# Minibinder variants against KdsD

The target was arabinose 5-phosphate isomerase KdsD from Thalassovita.

Target sequence: MPDLAKLERALSGGSMNKPKTMAQIIRKRRFHFVSPDETARKACKVMNNRKLGAVPVVDADNNLLGMISERDIVRRCIGERRRTALTPISEVMTQNPVFGDPDDTVIIAMAKMMQNHIRHLPIVKDGKVLGCISIREVINELSYMAMKNLGMVETGLKELETA

Starting minibinder: SPQILLLIVTVPAIYSWLTGSPKAAIYLNELVYLHLNNPDFDKMKKIVKEIEKEVDEVEEKDEDIREDKKMAQNAIDAALKQIEKAIQ

Predicted structure:
Amino acid sequence: MPDLAKLERALSGGSMNKPKTMAQIIRKRRFHFVSPDETARKACKVMNNRKLGAVPVVDADNNLLGMISERDIVRRCIGERRRTALTPISEVMTQNPVFGDPDDTVIIAMAKMMQNHIRHLPIVKDGKVLGCISIREVINELSYMAMKNLGMVETGLKELETA
Amino acid sequence: SPQILLLIVTVPAIYSWLTGSPKAAIYLNELVYLHLNNPDFDKMKKIVKEIEKEVDEVEEKDEDIREDKKMAQNAIDAALKQIEKAIQ
């Protein structure tokens, strides 16, 4: 990973707007999750209906227990000839997933996703899931920031699109 | 320059999304290191041009990929323009 502290100081010290944090991006939206005792089939339905490649696995108190992805189901369920309707999510999920902090900037989140080869990052504070962000959302924000600072997009249009 | 820095972060990120290539992290590390520690704008230009070549080769399978590719090309053109200014 690059020297992220130096990178952020360089970006914050200029005349540029400060990069958004994960808290700012996820603040006004729902996120989808599953329970560890639900089936892999249920996880497939959630991911299909919401067009997600992965979702957090949480307990009743909203603690992060893991992540379940399309890749997990292919590798640890279907590829092992297990039936998705009968396999608990806890038996196929990724345990101890990489996660982001609500104070992480979009730049830190991007770096975490690229270095760990993940397309979805759960945002966690004190063990509790606050949301989940996709690499597409991170890229859209980075592209908007880059073009805005060069006068290539209108700030008002971006704000209207995200309202 | 914060403008160059933001662009050399953005270009590898979009490249990573478009291609899925593990090279994306390598490009990011090299570009950021060069800019922050020992600037070599000619080397940075070569890296961005290498990314440009690979982005140009991405197959436009649907409208989403075409839009993402255009977004990458715009960011690449902006990065090259800013790097050229720094060379001259």

All structures and outcomes described here were computed, not measured.

## The patch around target Leu150

The first candidate carried Gln3→Met in binder helix 1, where the glutamine had rested against target Leu150. The predicted interface was plausibly as stable as before. Met3 kept that contact and also reached target Asn149, with no evident benefit, so the starting design remained the best so far.

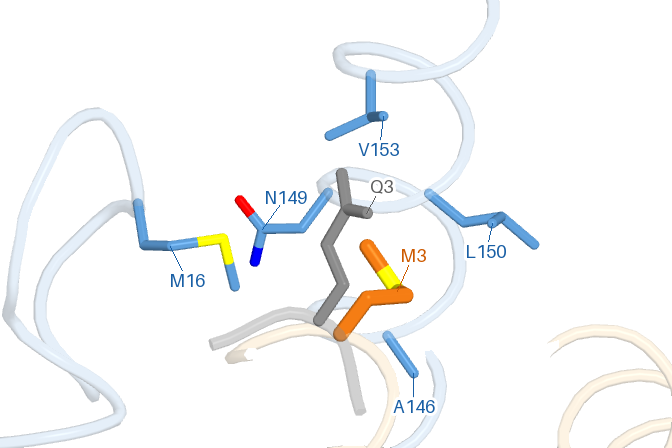
Gln3→Met beside target Asn149 and Leu150, with the old side chain in gray, the new one in orange and target residues in blue. Throughout, dashed lines are the polar contacts of just the one model drawn; the text goes by what most predictions agree on, which may be fewer bonds.

Gln82→Ile changed a helix 4 residue that also lay against target Leu150. Given this replacement, the binder was predicted to bind worse, and Gln82 stayed. Ile82 touched target Val153 instead, while binder Gln3 picked up target Val153 and binder Lys85 reached target Leu157. The shorter, branched isoleucine may have covered Leu150 less well, a loss the added contacts apparently did not repay.

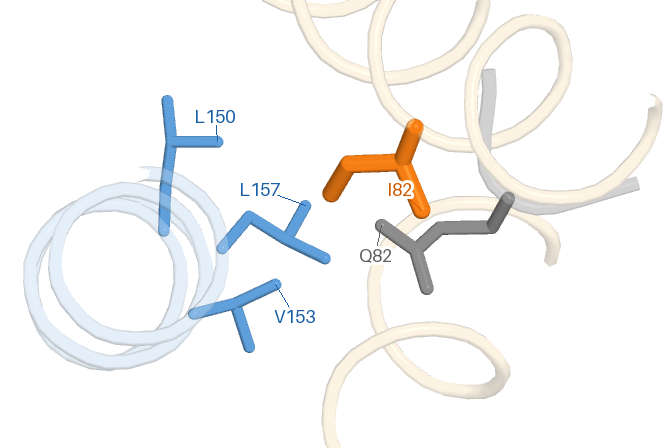
Gln82→Ile with target Leu150, Val153 and Leu157.

## Along the target's N-terminal helix

Leu6→Phe and Val32→Glu came together. Binder Leu6 had nestled among target Leu11, Met16, Met145 and Ala146, and Val32, in helix 2, had touched target Pro2. In short, predicted binding was far worse, and the pair was dropped. The binder could not be placed on the target with confidence. A ring might have crowded the first site, or a charge might have suited the nonpolar second site poorly, but neither replacement was tested alone.

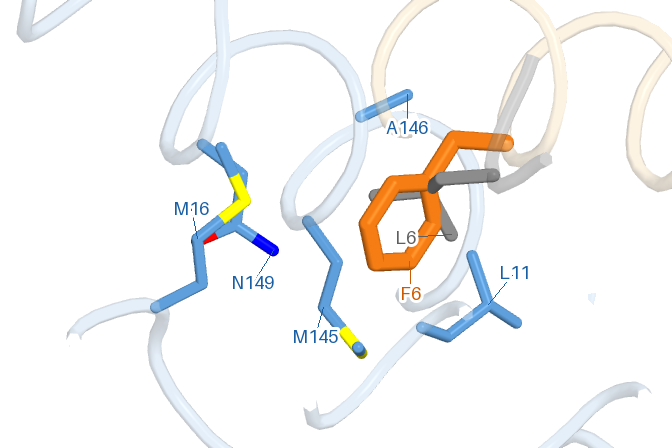
Leu6→Phe among target Leu11, Met16, Met145 and Ala146.

Leu36→Ser altered a helix 2 residue that lay against target Lys6 and hydrogen-bonded to it through the binder backbone. The prediction was reduced binding, so leucine was kept. Ser36 had no lasting contact with the target. Binder Asn37 also lost its hydrogen bond to Lys6, and binder Leu7 and Leu28 parted from target Leu150 and Met110, respectively. A large nonpolar side chain here probably helped seat the binder as a whole.

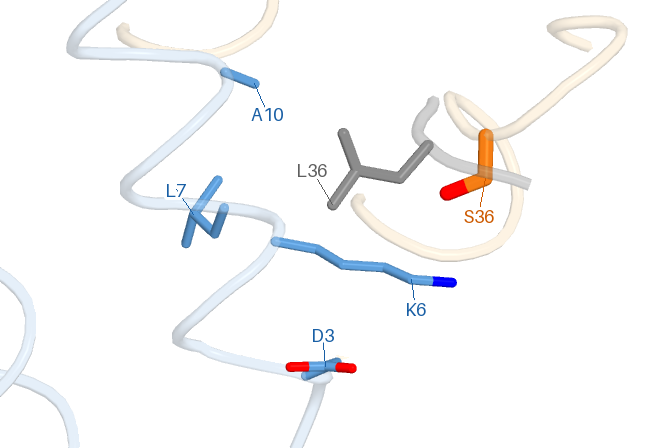
Leu36→Ser near target Lys6, Leu7 and Ala10.

## The target's His117–Arg119 loop and N-terminal region

Ser16→Tyr enlarged a helix 1 residue that had touched only target Met114. The modelled interface was plausibly more stable, and this candidate became the best design so far. Tyr16 spanned target Met114, His117, Ile118, Arg119 and Ile135, hydrogen-bonded to the backbone of Ile118, and used its own backbone to bond with Arg119. Elsewhere, binder Val32 gained target Leu7, and binder Trp17 stopped packing against Arg119. The ring likely filled space that serine had left open, while placing a hydroxyl within reach of the loop backbone.

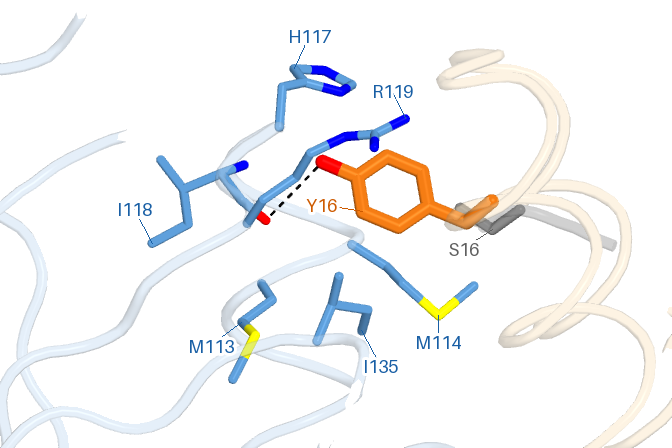
Ser16→Tyr with target Met114, His117, Ile118, Arg119 and Ile135.

Ala25→Lys and Leu36→Phe were combined in binder helix 2. Ala25 had only grazed target Met114, while Leu36 contacted target Lys6 and Leu7. With both replacements, the binder was expected to bind about the same, and neither was kept. Lys25 reached target Gln115, Phe36 added target Ala10, and binder Tyr16 engaged target Met113. These gains may have been offset as binder Leu28 left target Pro2 and binder Asn37 lost its bond to Lys6.

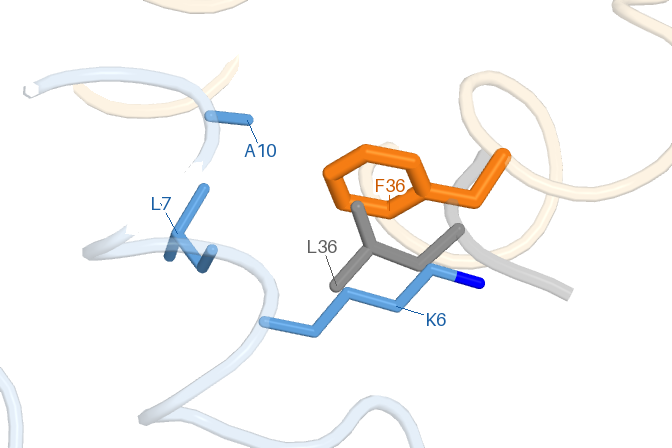
Leu36→Phe beside target Lys6, Leu7 and Ala10.

The next candidate paired Leu6→Ile with Gly20→Ser. Binder Leu6 had contacted target Leu11, Met145 and Ala146, and Gly20, in a binder loop, had brushed target Arg119. The prediction came down to no likely change, and the pair was set aside. Ile6 held the same neighbors plus target Met16, and Ser20 hydrogen-bonded to Arg119. Isoleucine preserved the aliphatic character of the site, and the new bond may have done little more than replace one to water.

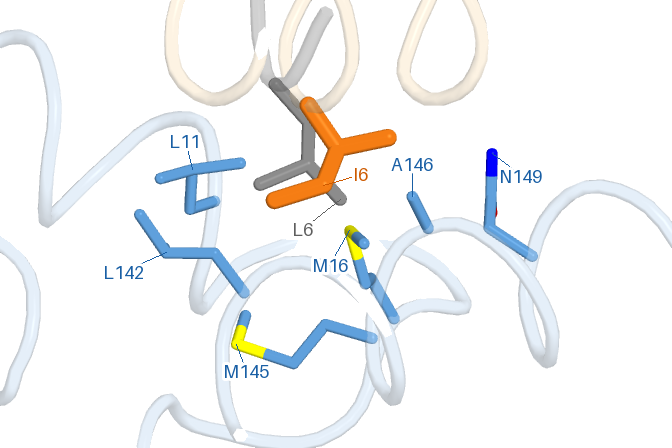
Leu6→Ile among target Leu11, Met16, Met145 and Ala146.

Asn29→Leu changed a helix 2 residue in marginal contact with target Met1 and Pro2. The computed result was sharply reduced binding, and the replacement was discarded. No reliable bound arrangement emerged, and the asparagine's faint contacts did not explain so large a drop.

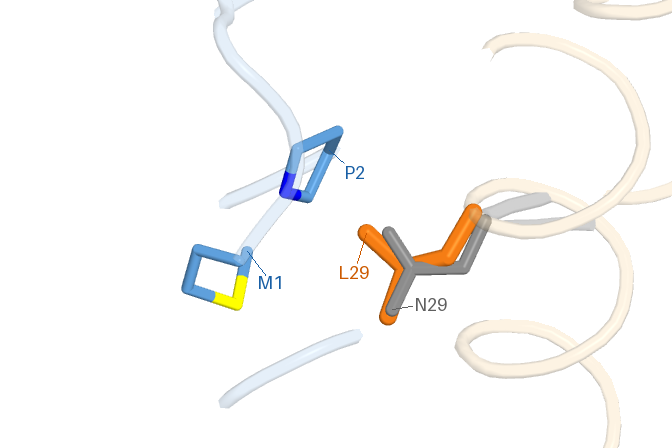
Asn29→Leu near target Met1 and Pro2.

Asn29→Ser put a smaller polar residue at the same spot beside target Met1 and Pro2. The interface was modelled as about equally stable, so Asn29 remained. Ser29 settled against Met1, and binder Tyr16 touched target Met113 and bonded to its backbone. The asparagine's amide therefore seemed dispensable.

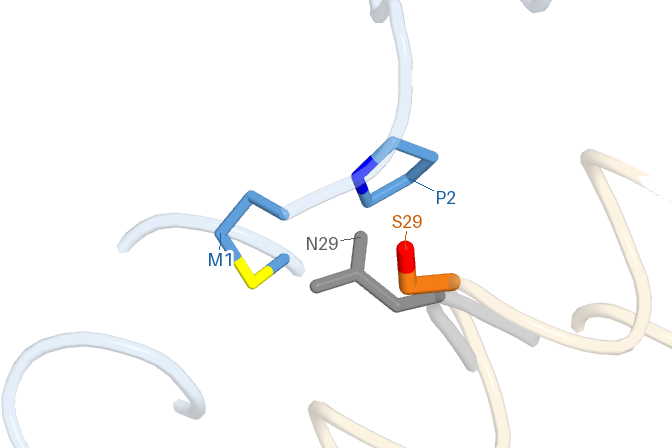
Asn29→Ser near target Met1 and Pro2.

## Around target Ile135, Ile139 and Ser143

Ile14→Tyr in helix 1 was accompanied by Ala75→Leu in helix 4. Binder Ile14 had leaned on target Ile139, and Ala75 had no consistent partner on the target. Given both, the binder was predicted to bind better, making this the best design so far. Tyr14 still contacted Ile139, Leu75 just skimmed target Ser143, Ala146 and Met147, and binder Val32 lost target Leu7. The larger side chains may have fitted this target helix more closely, but the contacts did not show which replacement mattered.

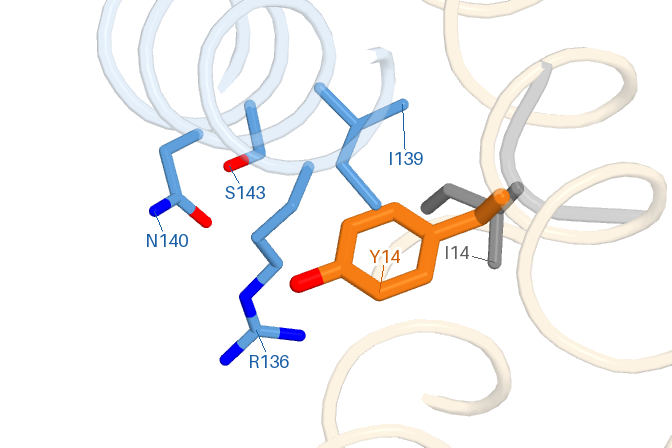
Ile14→Tyr with target Arg136, Ile139, Asn140 and Ser143.

Tyr16→Trp and Leu75→Arg followed. Binder Tyr16 had been bonded to the backbone of target His117 and Ile118 and, through its own backbone, to Arg119; Leu75 had lightly touched target Ser143, Ala146 and Met147. The upshot was far worse predicted binding, so Tyr16 and Leu75 stayed.

Trp16 kept the tyrosine's packing partners but none of its hydrogen bonds, while Arg75 bonded to Ser143 and lay against Met147. Contacts also shifted along helix 1, and binder Leu36 lost its backbone bond to target Lys6. Losing the hydroxyl, placing a charge beside nonpolar residues, or both could have been responsible.

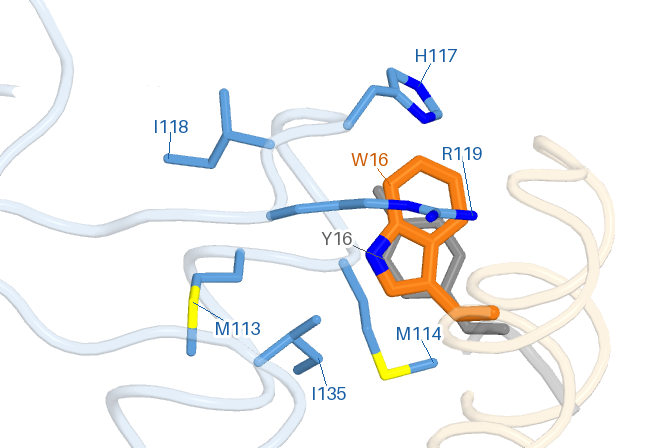
Tyr16→Trp with target Met114, His117, Ile118, Arg119 and Ile135.

Tyr14→Leu exchanged the binder ring resting on target Ile139 for an aliphatic side chain. It was predicted to do essentially nothing to binding, and Tyr14 was retained. Leu14 still met Ile139, while binder Val9 gained target Ile107 and binder Leu6 lost target Leu11. With Leu75 present, position 14 apparently did not need an aromatic ring or a hydroxyl.

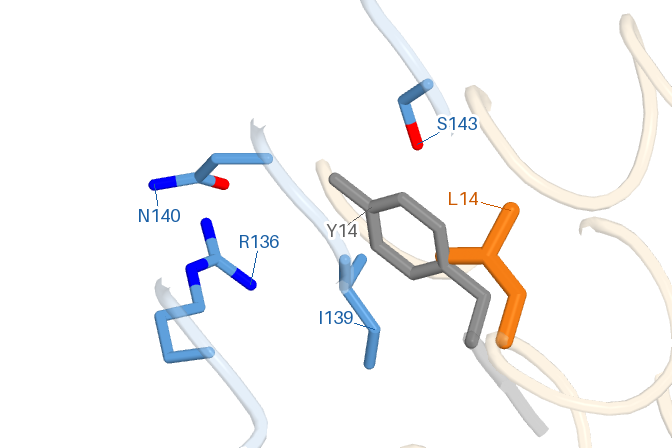
Tyr14→Leu with target Arg136, Ile139, Asn140 and Ser143.

## The rim of the interface

Ala25→Pro changed a helix 2 residue that by then sat against target Met114. The computed interface was plausibly as stable as before, and alanine stayed. Pro25 touched both Met114 and target Gln115. Proline often disrupts helices, but it may have been tolerated because it lay near the start of this one.

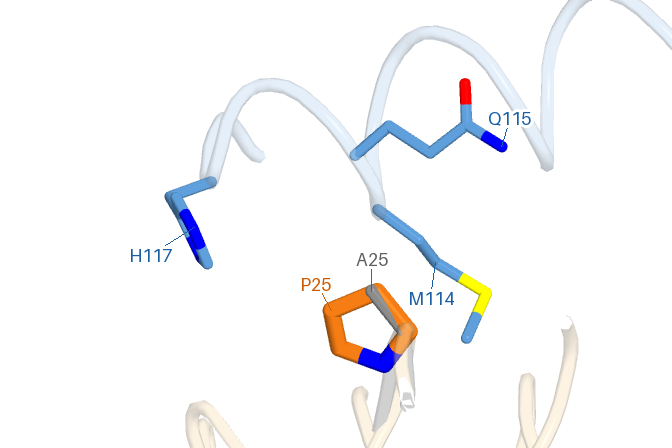
Ala25→Pro beside target Met114, Gln115 and His117.

Pro2→Ser, at the start of binder helix 1, replaced a residue in contact with target Met16. With serine there, the binder was expected to bind no differently, so proline was kept. Ser2 made only glancing contact with target Ala10, Leu11, Gly14 and Asn149, while binder Gln3 gained a hydrogen bond to the Asn149 backbone. That bond may have balanced the lost packing, or the position may simply have contributed little.

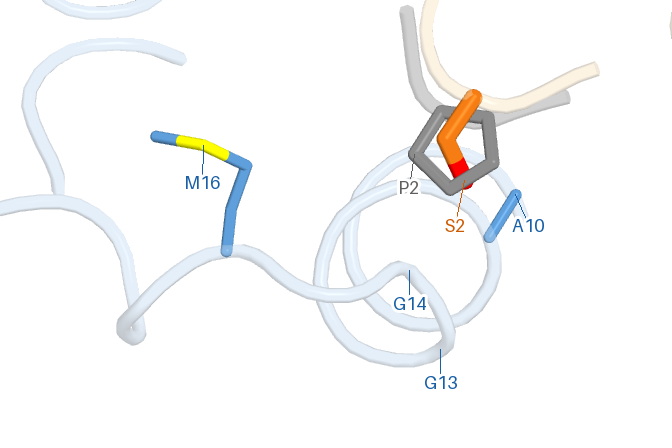
Pro2→Ser near target Ala10, Gly13, Gly14 and Met16.

Pro22→Gln and Leu36→Trp lay at opposite ends of binder helix 2. Pro22 had scarcely reached target His117, and Leu36 had rested on target Lys6 and Leu7. In brief, no change in binding was predicted, and neither was carried forward. Gln22 made fuller contact with His117 and Trp36 kept the leucine's contacts, but binder Leu5 lost target Ala10 and binder Asn37 lost its bond to Lys6. The larger ring found no new partner, suggesting that extra bulk offered little there.

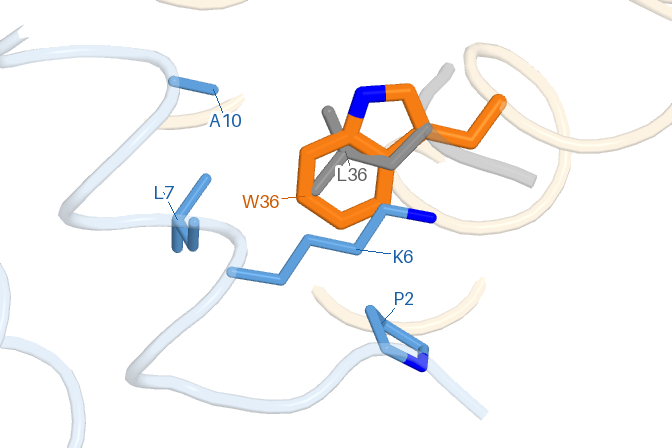
Leu36→Trp beside target Pro2, Lys6, Leu7 and Ala10.

## The flanks at target Arg136 and Met1

Trp17→Tyr changed a helix 1 residue that lay across target Ile135, Arg136 and Ile139, with its backbone bonded to target Arg119. The prediction was enhanced binding, and this candidate became the best design so far. Tyr17 preserved all those contacts and added a hydrogen bond to Arg136. The smaller ring seemed sufficient to cover the nonpolar surface, while its hydroxyl probably gave the arginine a polar partner.

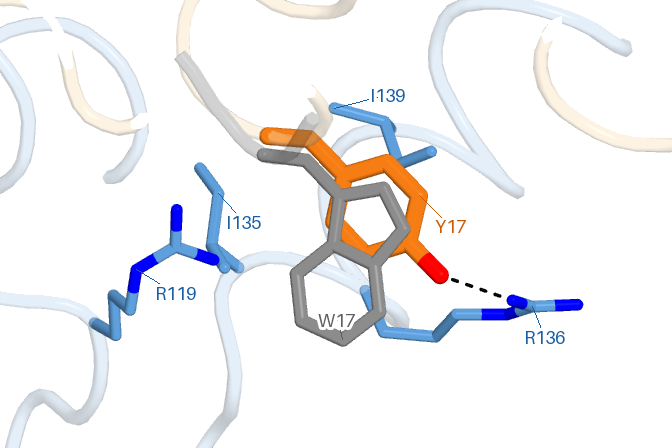
Trp17→Tyr with target Arg119, Ile135, Arg136 and Ile139.

Asn29→Trp replaced a binder residue that now touched target Met1 and hydrogen-bonded to target Gln115. The modelled interface was plausibly just as stable, and Asn29 stayed. Trp29 lay against target Pro2, Leu4 and Leu7. Binder Val32 moved from Pro2 to Leu7, and binder Leu36 lost both Leu7 and its backbone bond to target Lys6, so gains and losses may have cancelled. Since tryptophan was tolerated, neither bulk nor nonpolar character alone explained the earlier result with leucine.

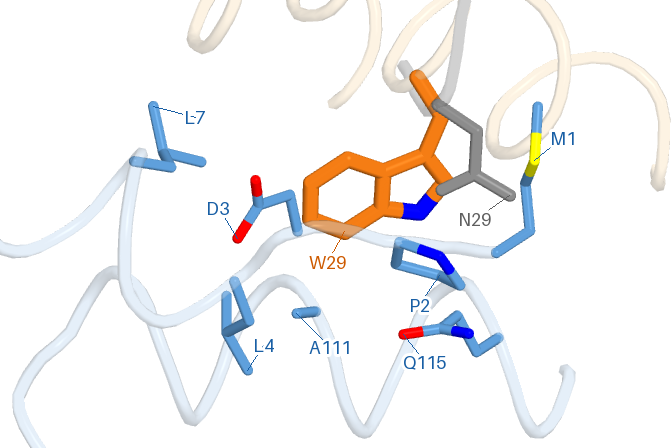
Asn29→Trp among target Met1, Pro2, Leu4, Leu7 and Gln115.

Glu67→Arg reversed the charge of a helix 4 residue with no persistent target contact. Given this replacement, the binder was predicted to bind much as before, and Glu67 was kept. Arg67 brought its positive charge near target Arg136, and binder Ala25 lost contact with target Met114. Solvent exposure and side-chain flexibility may have softened any repulsion.

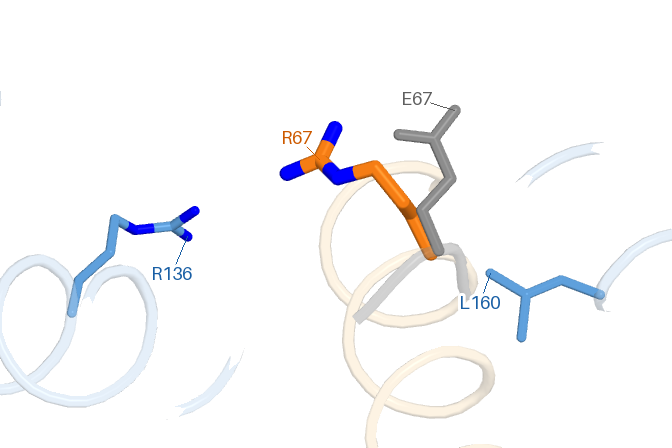
Glu67→Arg with target Arg136 and Leu160.

## The whole interface

The best design overall carried Ile14→Tyr, Ser16→Tyr, Trp17→Tyr and Ala75→Leu. It was predicted to bind far better than the starting design, and its interface was modelled with confidence.

Final sequence: SPQILLLIVTVPAYYYYLTGSPKAAIYLNELVYLHLNNPDFDKMKKIVKEIEKEVDEVEEKDEDIREDKKMAQNLIDAALKQIEKAIQ

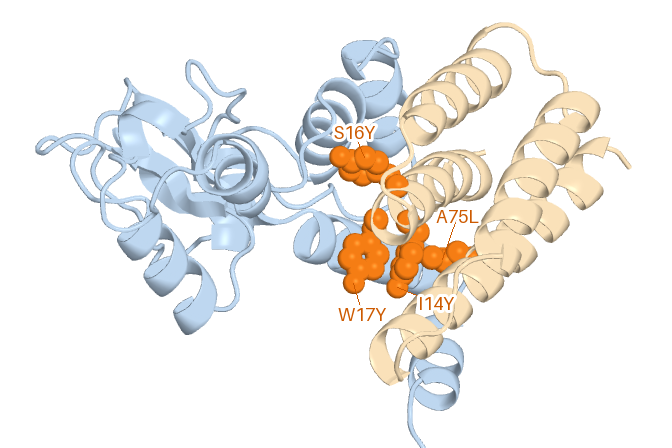
The final complex, with the target in pale blue, the binder in pale orange and the side chains that differ from the start as orange spheres.

The predictions favored a largely nonpolar face on binder helix 1, where Leu5, Leu6, Leu7, Val9, Thr10 and Ala13 covered a target surface rich in leucine and methionine. The clearest gains came from side chains that combined packing with hydrogen bonding: tyrosine at binder position 16 for the target's His117–Arg119 loop, and tyrosine at 17 for target Arg136. Tyrosine and leucine served about equally at 14, against target Ile139, and leucine at 75 was favored only as part of a pair.

On binder helix 2, the predictions favored a large nonpolar residue at 36, beside target Lys6 and Leu7. On helix 4, they preferred glutamine to isoleucine at 82, against target Leu150. Binder Asp68 formed a salt bridge with target Arg136 in both the starting and final designs, though it was never varied. Extra contacts at the rim generally brought no predicted gain.

The binder residues to avoid, by these predictions, were Ser36, Ile82 and especially Leu29, along with the combinations of Phe6 with Glu32 and Trp16 with Arg75.